The target is glycine cleavage system H protein from Pancrustacea.

Target sequence: MAFKYSDKHEWVKLEGNVGTIGITHYAQDALGDVVFAQLPDVGTVIGSQDECGALESVKAASELFSPVSGKVVEKNSAVEESPGLINQSCYDKGWLFKLELADASELEKLMDEKTYEDFCKTDAH

Starting nanobody, numbered sequentially along its chain: QVQLQESGGGLVQAGGSLRLSCTTSGFTFGISKMSWFRQAPGEEREFVGAIRLKSGITYYADSVKGRFTISRDNAKNTFYLQMNSLKTEDTAVYYCAAVLRRSGFGRPPVGEYYWGQGTQVTVSS

This is the structural model for those sequences.
């Protein structure tokens, strides 16, 4: 299953109608050591590109946005307890939350890996 | 130039309350988020809580949730940290920090903090 990427540096991995959401290596590297994560609660209904949480380091902050619309069915409590898991394993153990997708066609608007890599090159000013 | 100034720190008995203030000035584009951090001697700076200015949403570290409240004065550039049911482990220098409203795009999903000078809070048993 290939990841899809947003211009907010979030990734989505779809399994059935459930999307797992996290941030990319590019984003976690820019943020530095994460000391706090606020993830959306189970049951929250989120629209595509809605602000839904926050990540904090001692040098910077990042707002979380959802790349797709849906209802939160799971959040990664391990990340809330040990936010550095995001830095250690942003594509695997450091996932943030899972949504039951409202509209799977929204994934068609997101970037594939190659397009996202190119986006990061132009984003680095 | 951006300036942040904390005030209201002091000595208080465990179980007591204090109200910290953060006065801000010198912003061209305004503030997008105001956060409070604290640092005890020999420890790293710890996230306490934040307010997102556009939405008004607040969030807090687990260690202070339910005891601390962040608010703002709508008429002034002043933010508050109300600290209730204080414990000796709350003893620290408290810092306010601001993320400026971004005027552009194309950066990683992080905003750099601008820091105040800090105010000492000492909780005695």
């Amino acid at each position: 299953m290939a990841f899809k990427y947003s211009d907010k540096h979030e990734w989505v991995k779809l399994e059935g109608n459930v999307g797992t959401i996290g941030i990319t290596h590019y984003a976690q590297d820019a943020l530095g050591d994460v000391v706090f994560a606020q993830l959306p609660d189970v049951g929250t209904v989120i629209g595509s590109q809605d602000e839904c949480g926050a990540l904090e380091s001692v040098k910077a902050a990042s707002e979380l946005f959802s790349p797709v619309s849906g209802k939160v069915v799971e959040k990664n409590s391990a990340v809330e307890e040990s936010p550095g898991l995001i830095n250690q394993s942003c594509y695997d153990k450091g996932w943030l939350f899972k949504l039951e997708l409202a509209d799977a066609s929204e994934l068609e608007k997101l970037m594939d890996e190659k397009t996202y890599e190119d986006f990061c090159k132009t984003d680095a000013h | 130039q951006v300036q942040l100034q904390e005030s209201g720190g002091g000595l208080v008995q465990a179980g007591g309350s204090l109200r910290l203030s953060c006065t801000t000035s010198g912003f061209t584009f305004g503030i997008s988020k105001m956060s409070w951090f604290r640092q005890a001697p020999g420890e790293e700076r710890e996230f306490v809580g934040a307010i997102r200015l556009k939405s008004g949403i607040t969030y807090y570290a687990d260690s202070v949730k339910g005891r601390f409240t962040i608010s703002r004065d709508n008429a002034k550039n002043t933010f508050y940290l109300q600290m209730n049911s204080l414990k000796t482990e709350d003893t620290a220098v408290y810092y306010c920090a601001a993320v400026l409203r971004r005027s552009g795009f194309g950066r990683p999903p992080v905003g750099e903090y601008y820091w105040g000078q800090g105010t000492q809070v000492t909780v005695s048993s």

All structures here are predicted, and every verdict on binding is computed from them rather than measured.

What does Tyr59→Val/Gly111→Thr do to the starting nanobody? Predicted affinity falls, and both edits are dropped. Originally, Tyr59 in CDR2 rests against target Phe36, Gln38 and Ala54 and hydrogen-bonds to Glu56, while Gly111 in CDR3 pairs backbones with target Ala61. The variant cannot be placed reliably, so its contacts cannot show which edit is responsible.

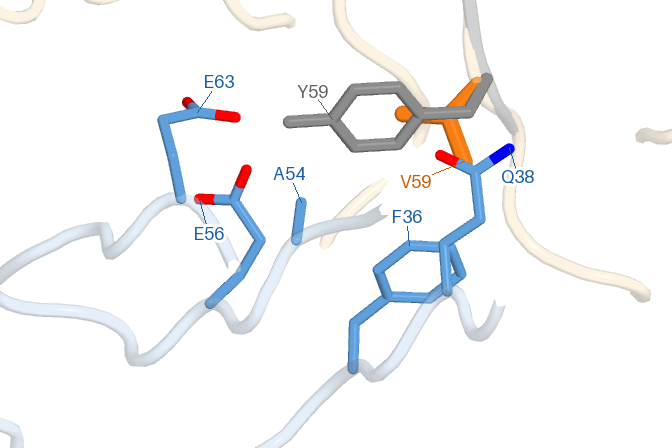
Tyr59→Val is laid onto the earlier pose near target Phe36, Gln38 and Glu56, with the old side chain gray, the new orange and target residues blue. Dashes in these pictures mark polar contacts in a single prediction; the text counts only contacts that most of the models share.

How does Tyr59→Leu/Val110→Ile fare? It lowers predicted affinity, so the starting design remains the running best. Leucine lacks tyrosine's ring and hydroxyl, and isoleucine enlarges a CDR3 side chain that lies against the target's helical Ala30 and Leu31. Either could matter, but the modelled pose is too uncertain to tell.

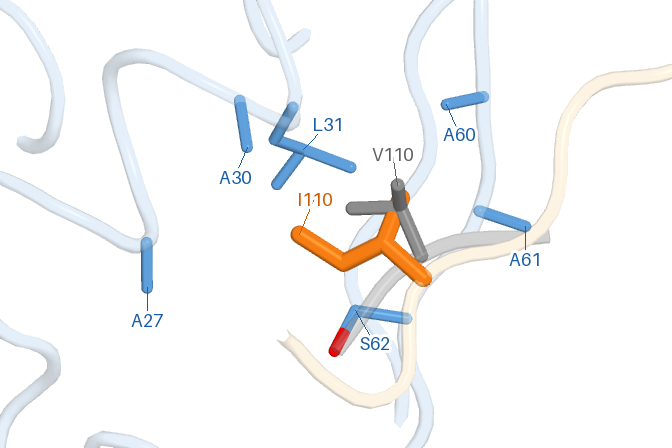
Val110→Ile is shown beside target Ala30, Leu31 and Ala60.

What follows from Gly106→Ser in CDR3? Predicted affinity rises, and the edit is kept. Glycine only grazes target Asp123, and serine has no lasting partner. However, binder Arg107 now meets target Phe119, and binder Pro109 meets target Tyr26. Serine is less flexible than glycine and may help by shaping the loop.

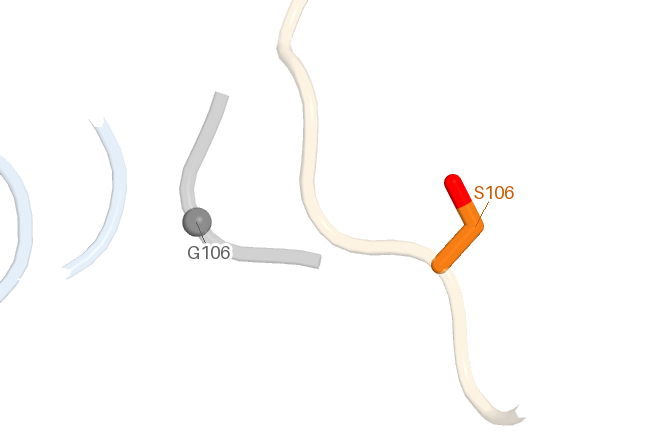
Gly106→Ser is shown with the old binder laid onto the new pose and no target residue near enough to draw.

Does Gly104→Arg/Pro108→Ser make a difference? It raises predicted affinity, and both CDR3 edits carry forward. Position 104 still has no stable target contact, and position 108 still only brushes target His9 and Asp123. Elsewhere, binder Arg52 trades packing on target Glu63 for a hydrogen bond to Gln38, and binder Phe37 leaves target Ser57. These shifts do not clearly explain the gain.

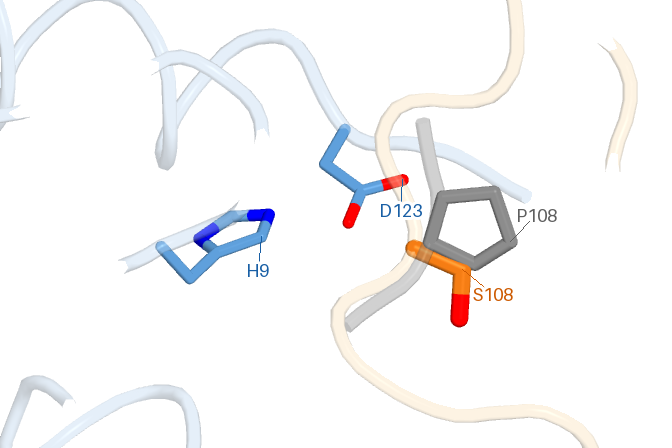
Pro108→Ser appears near target His9 and Asp123.

What happens with Phe105→Gly/Glu112→Phe in CDR3? Predicted affinity goes up, making this the running best. Neither residue at 105 holds onto the target. At 112, glutamate hardly reaches the target's loop residues Lys59 and Ala60, whereas phenylalanine packs against both. A ring suits lysine's hydrocarbon stem and alanine's methyl group, though this step does not separate the two edits.

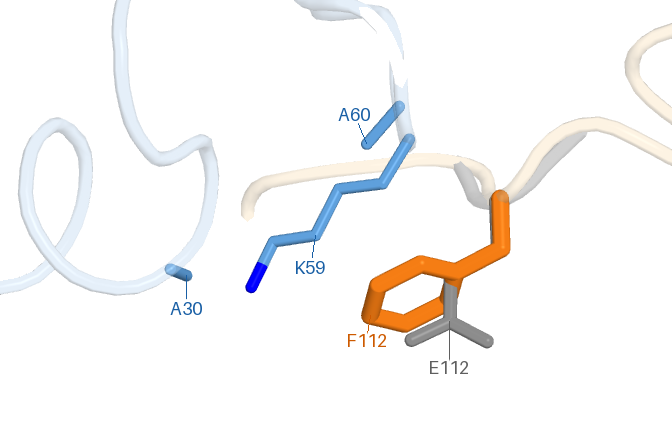
Glu112→Phe is drawn with target Ala30, Lys59 and Ala60.

Where does Ser106→Gly/Phe112→Glu lead? Predicted affinity drops, so Ser106 and Phe112 stay. Packing against target Lys59 and Ala60 fades, although binder Pro109 gains contact with target Ala30. Position 106 has no steady partner either way, but serine helped there on its own earlier, so both reversals may contribute.

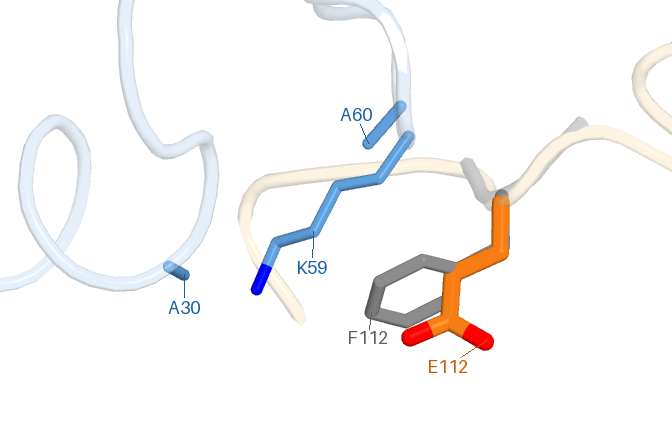
Phe112→Glu is seen alongside target Ala30, Lys59 and Ala60.

What does Tyr59→Leu do alone? Predicted affinity falls sharply, and tyrosine is retained. Leucine still touches target Phe36 and Gln38 but loses Ala54 and Glu56, including the hydrogen bond. Binder Trp115 also parts from target Val58. A shorter, nonpolar side chain apparently cannot span these strands as tyrosine does.

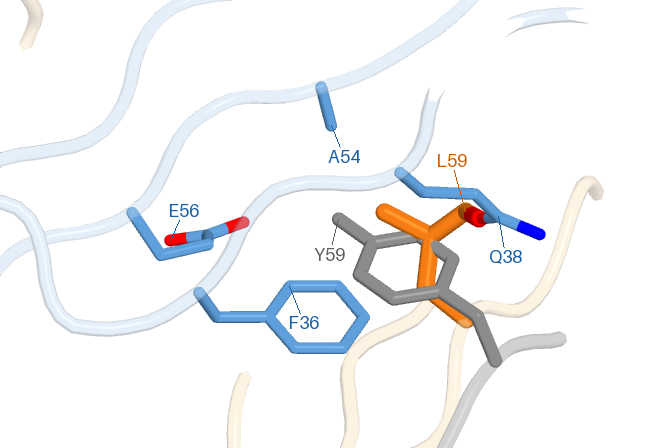
Tyr59→Leu faces target Phe36, Gln38, Ala54 and Glu56.

How does the design respond to Gly111→Arg? With a rise in predicted affinity, the variant becomes the running best. The backbone hydrogen bond to target Ala61 survives, and the new side chain lies against target Glu63 and forms a salt bridge with it. This charge pairing probably outweighs binder Tyr59's lost packing on target Glu56.

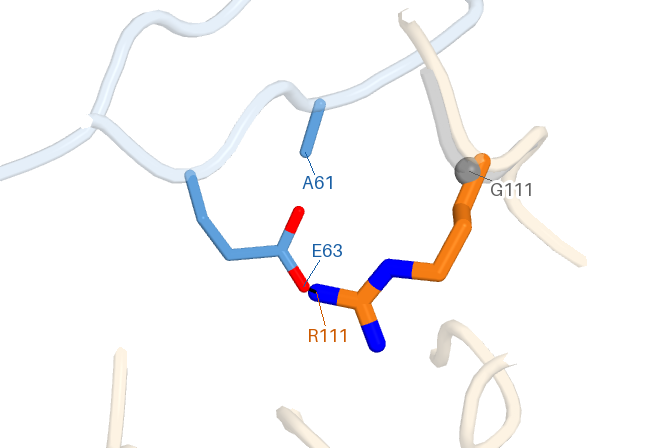
Gly111→Arg is shown with target Ala61 and Glu63.

What comes of Arg52→Lys in CDR2? Predicted affinity is about the same, and arginine stays. Lysine keeps the salt bridge to target Glu51 but gives up packing there and hydrogen bonds to target Gln38 and the Gly53 backbone. Binder Arg111 also loses packing on target Glu63. The positive charge seems to supply most of this position's value.

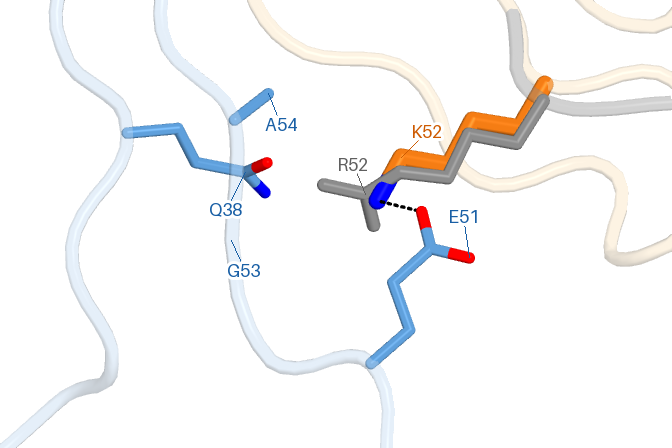
Arg52→Lys sits near target Gln38, Glu51 and Gly53.

What is the effect of Ser35→His in CDR1? Predicted affinity hardly moves, and the edit is not adopted. Histidine hydrogen-bonds to target Glu56, which serine scarcely reaches, and binder Tyr113 adds contacts with target Ser57, Val58 and Ala60. Why these additions bring no clear benefit is not evident from the contacts.

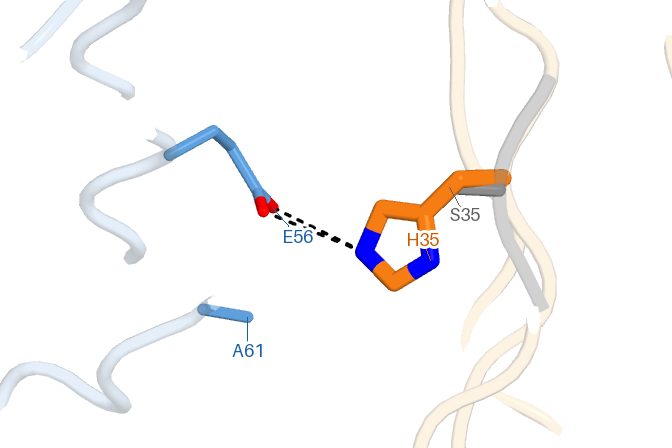
Ser35→His appears beside target Glu56 and Ala61.

How does Arg52→Ser/Pro109→Gly turn out? A large fall in predicted affinity rules the pair out. Serine replaces the salt bridge to target Glu51 with a hydrogen bond. Glycine keeps the backbone bond to target Ser62 but loses proline's packing on target His9, Tyr26 and Ala27. New hydrogen bonds form in CDR2, yet binder Tyr59 loses its bond to target Glu56, and binder Arg102 its salt bridge to target Glu63. Both lost charge and lost packing are plausible causes.

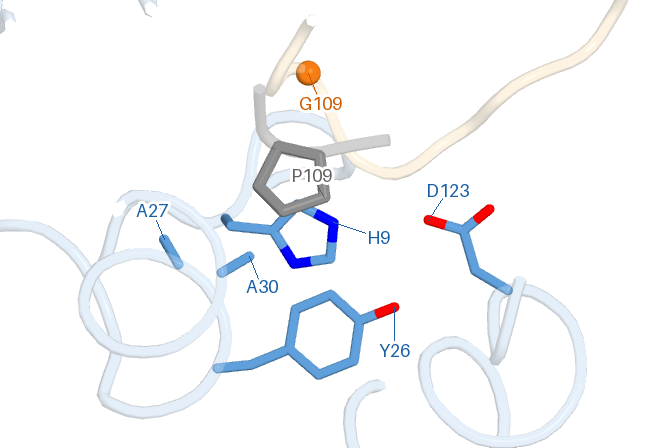
Pro109→Gly is drawn against target His9, Tyr26 and Ala27.

What about Lys33→Arg in CDR1? Predicted affinity declines, so lysine remains. Arginine preserves the salt bridge with target Glu56, packs against it and bonds to the target's Ser62 backbone. Meanwhile, binder Pro109 loses its own bond to that serine, and binder Arg111 its packing on target Glu63. The bulkier group may disturb CDR3.

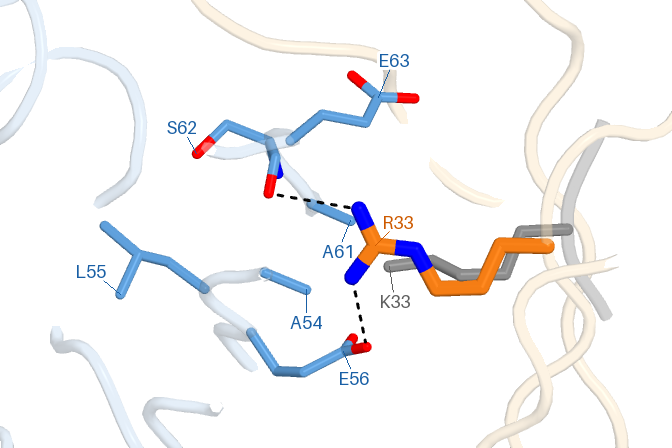
Lys33→Arg is shown among target Glu56, Ser62 and Glu63.

What does Ser108→Ala/Phe112→Glu bring? Predicted affinity drops steeply, and neither edit is kept. Position 108 skims target His9 and Asp123 as before, while glutamate gives up the ring's packing on target Lys59 and Ala60. Binder Tyr113 and Arg111 lose packing on target Lys59 and Glu63, respectively. This again suggests a role for Phe112, without excluding one for Ser108.

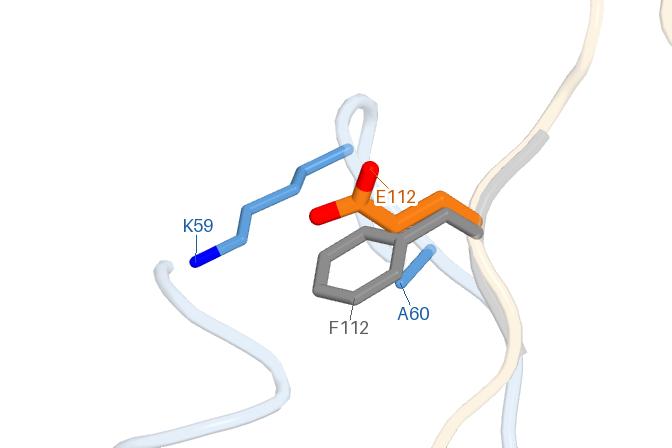
Phe112→Glu lies next to target Lys59 and Ala60.

How does Pro109→Ser/Tyr113→Ile in CDR3 compare with the running best? Its predicted affinity is far lower, and it is set aside. Serine gains a bond to the target's Lys8 backbone but loses the packing on target His9, Tyr26 and Ala27. Isoleucine holds onto target Lys59 and Ala60, yet loses Ala61 and the hydrogen bond to Glu56. Either missing ring could account for the fall.

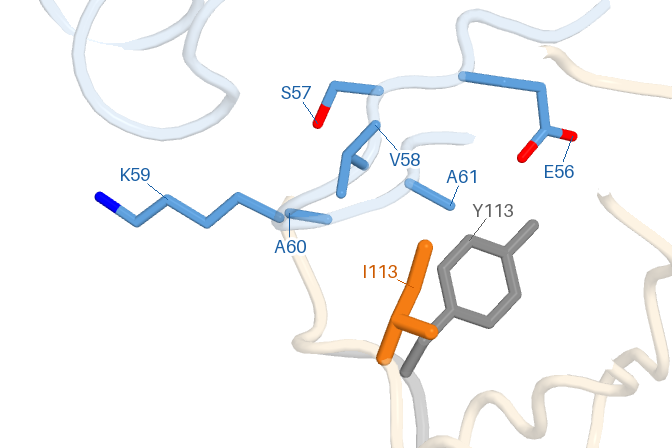
Tyr113→Ile is seen with target Glu56, Lys59, Ala60 and Ala61.

What results from Tyr59→Ser? Predicted affinity falls a long way, leaving tyrosine in place. Serine only grazes target Gln38, with no hold on Phe36, Ala54 or Glu56, and binder Arg52 loses its bond to target Gln38. A hydroxyl seems of little use without the ring that gives it reach and packing surface.

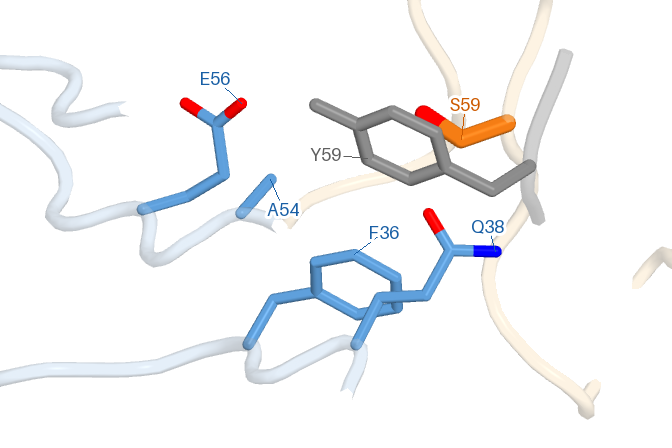
Tyr59→Ser is shown opposite target Phe36, Gln38, Ala54 and Glu56.

Which way does Tyr59→Phe/Arg107→His go? Predicted affinity decreases, and the running best stands. Phenylalanine retains the packing on target Phe36, Gln38 and Ala54 but cannot hydrogen-bond to Glu56. In CDR3, histidine keeps contacts with target His9 and Phe119 and adds Asp7, but loses the hydrogen bond to Thr122. Either missing bond may contribute.

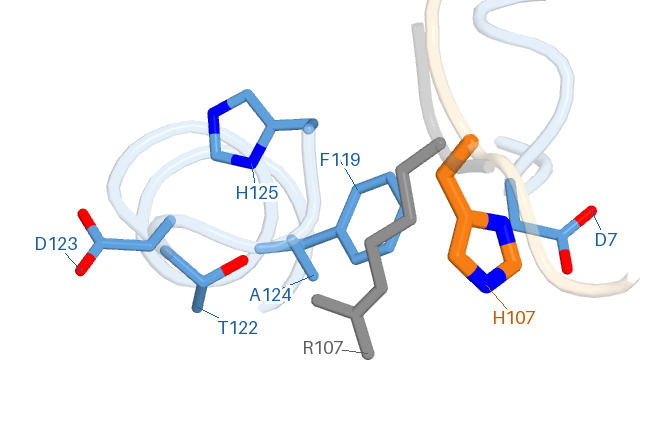
Arg107→His appears near target Asp7, Phe119 and Thr122.

The best design overall carries Gly104→Arg/Phe105→Gly/Gly106→Ser/Pro108→Ser/Gly111→Arg/Glu112→Phe. Its predicted affinity is far above the starting design's, and its interface is modelled with confidence.

Final sequence: QVQLQESGGGLVQAGGSLRLSCTTSGFTFGISKMSWFRQAPGEEREFVGAIRLKSGITYYADSVKGRFTISRDNAKNTFYLQMNSLKTEDTAVYYCAAVLRRSRGSRSPVRFYYWGQGTQVTVSS

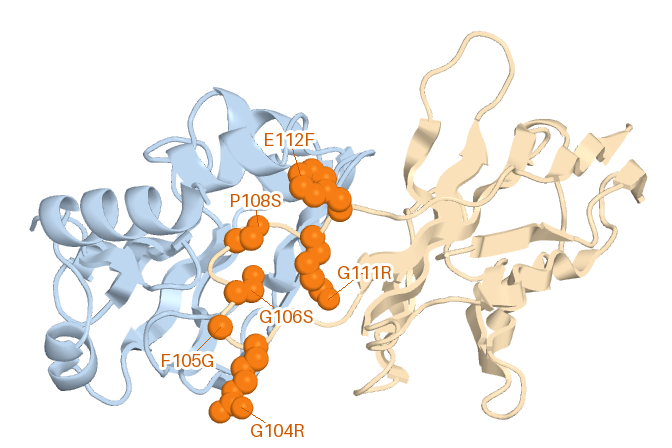
The whole final complex shows the target in pale blue and the binder in pale orange, with side chains that differ from the start as orange spheres.

Against this target, the predictions favor positive side chains facing the acidic residues: binder Lys33 at target Glu56, arginine or lysine at binder position 52 for target Glu51, and binder Arg102 and Arg111 at target Glu63. They also favor rings. Binder Tyr59 and Phe47 cover the strands around target Phe36, binder Phe112 and Tyr113 lie along target Lys59 and Ala60, and both tyrosines hydrogen-bond to target Glu56. The binder's compact, nonpolar Pro109 and Val110 meet the helical surface from target Tyr26 to Leu31, binder Arg107 reaches target Phe119 and Thr122, and Ser106 may support this binder loop indirectly.

The predictions argue against smaller side chains at binder position 59, arginine at 33, and combinations that remove the rings at 109, 112 or 113. Extra hydrogen bonds alone do not guarantee higher predicted affinity.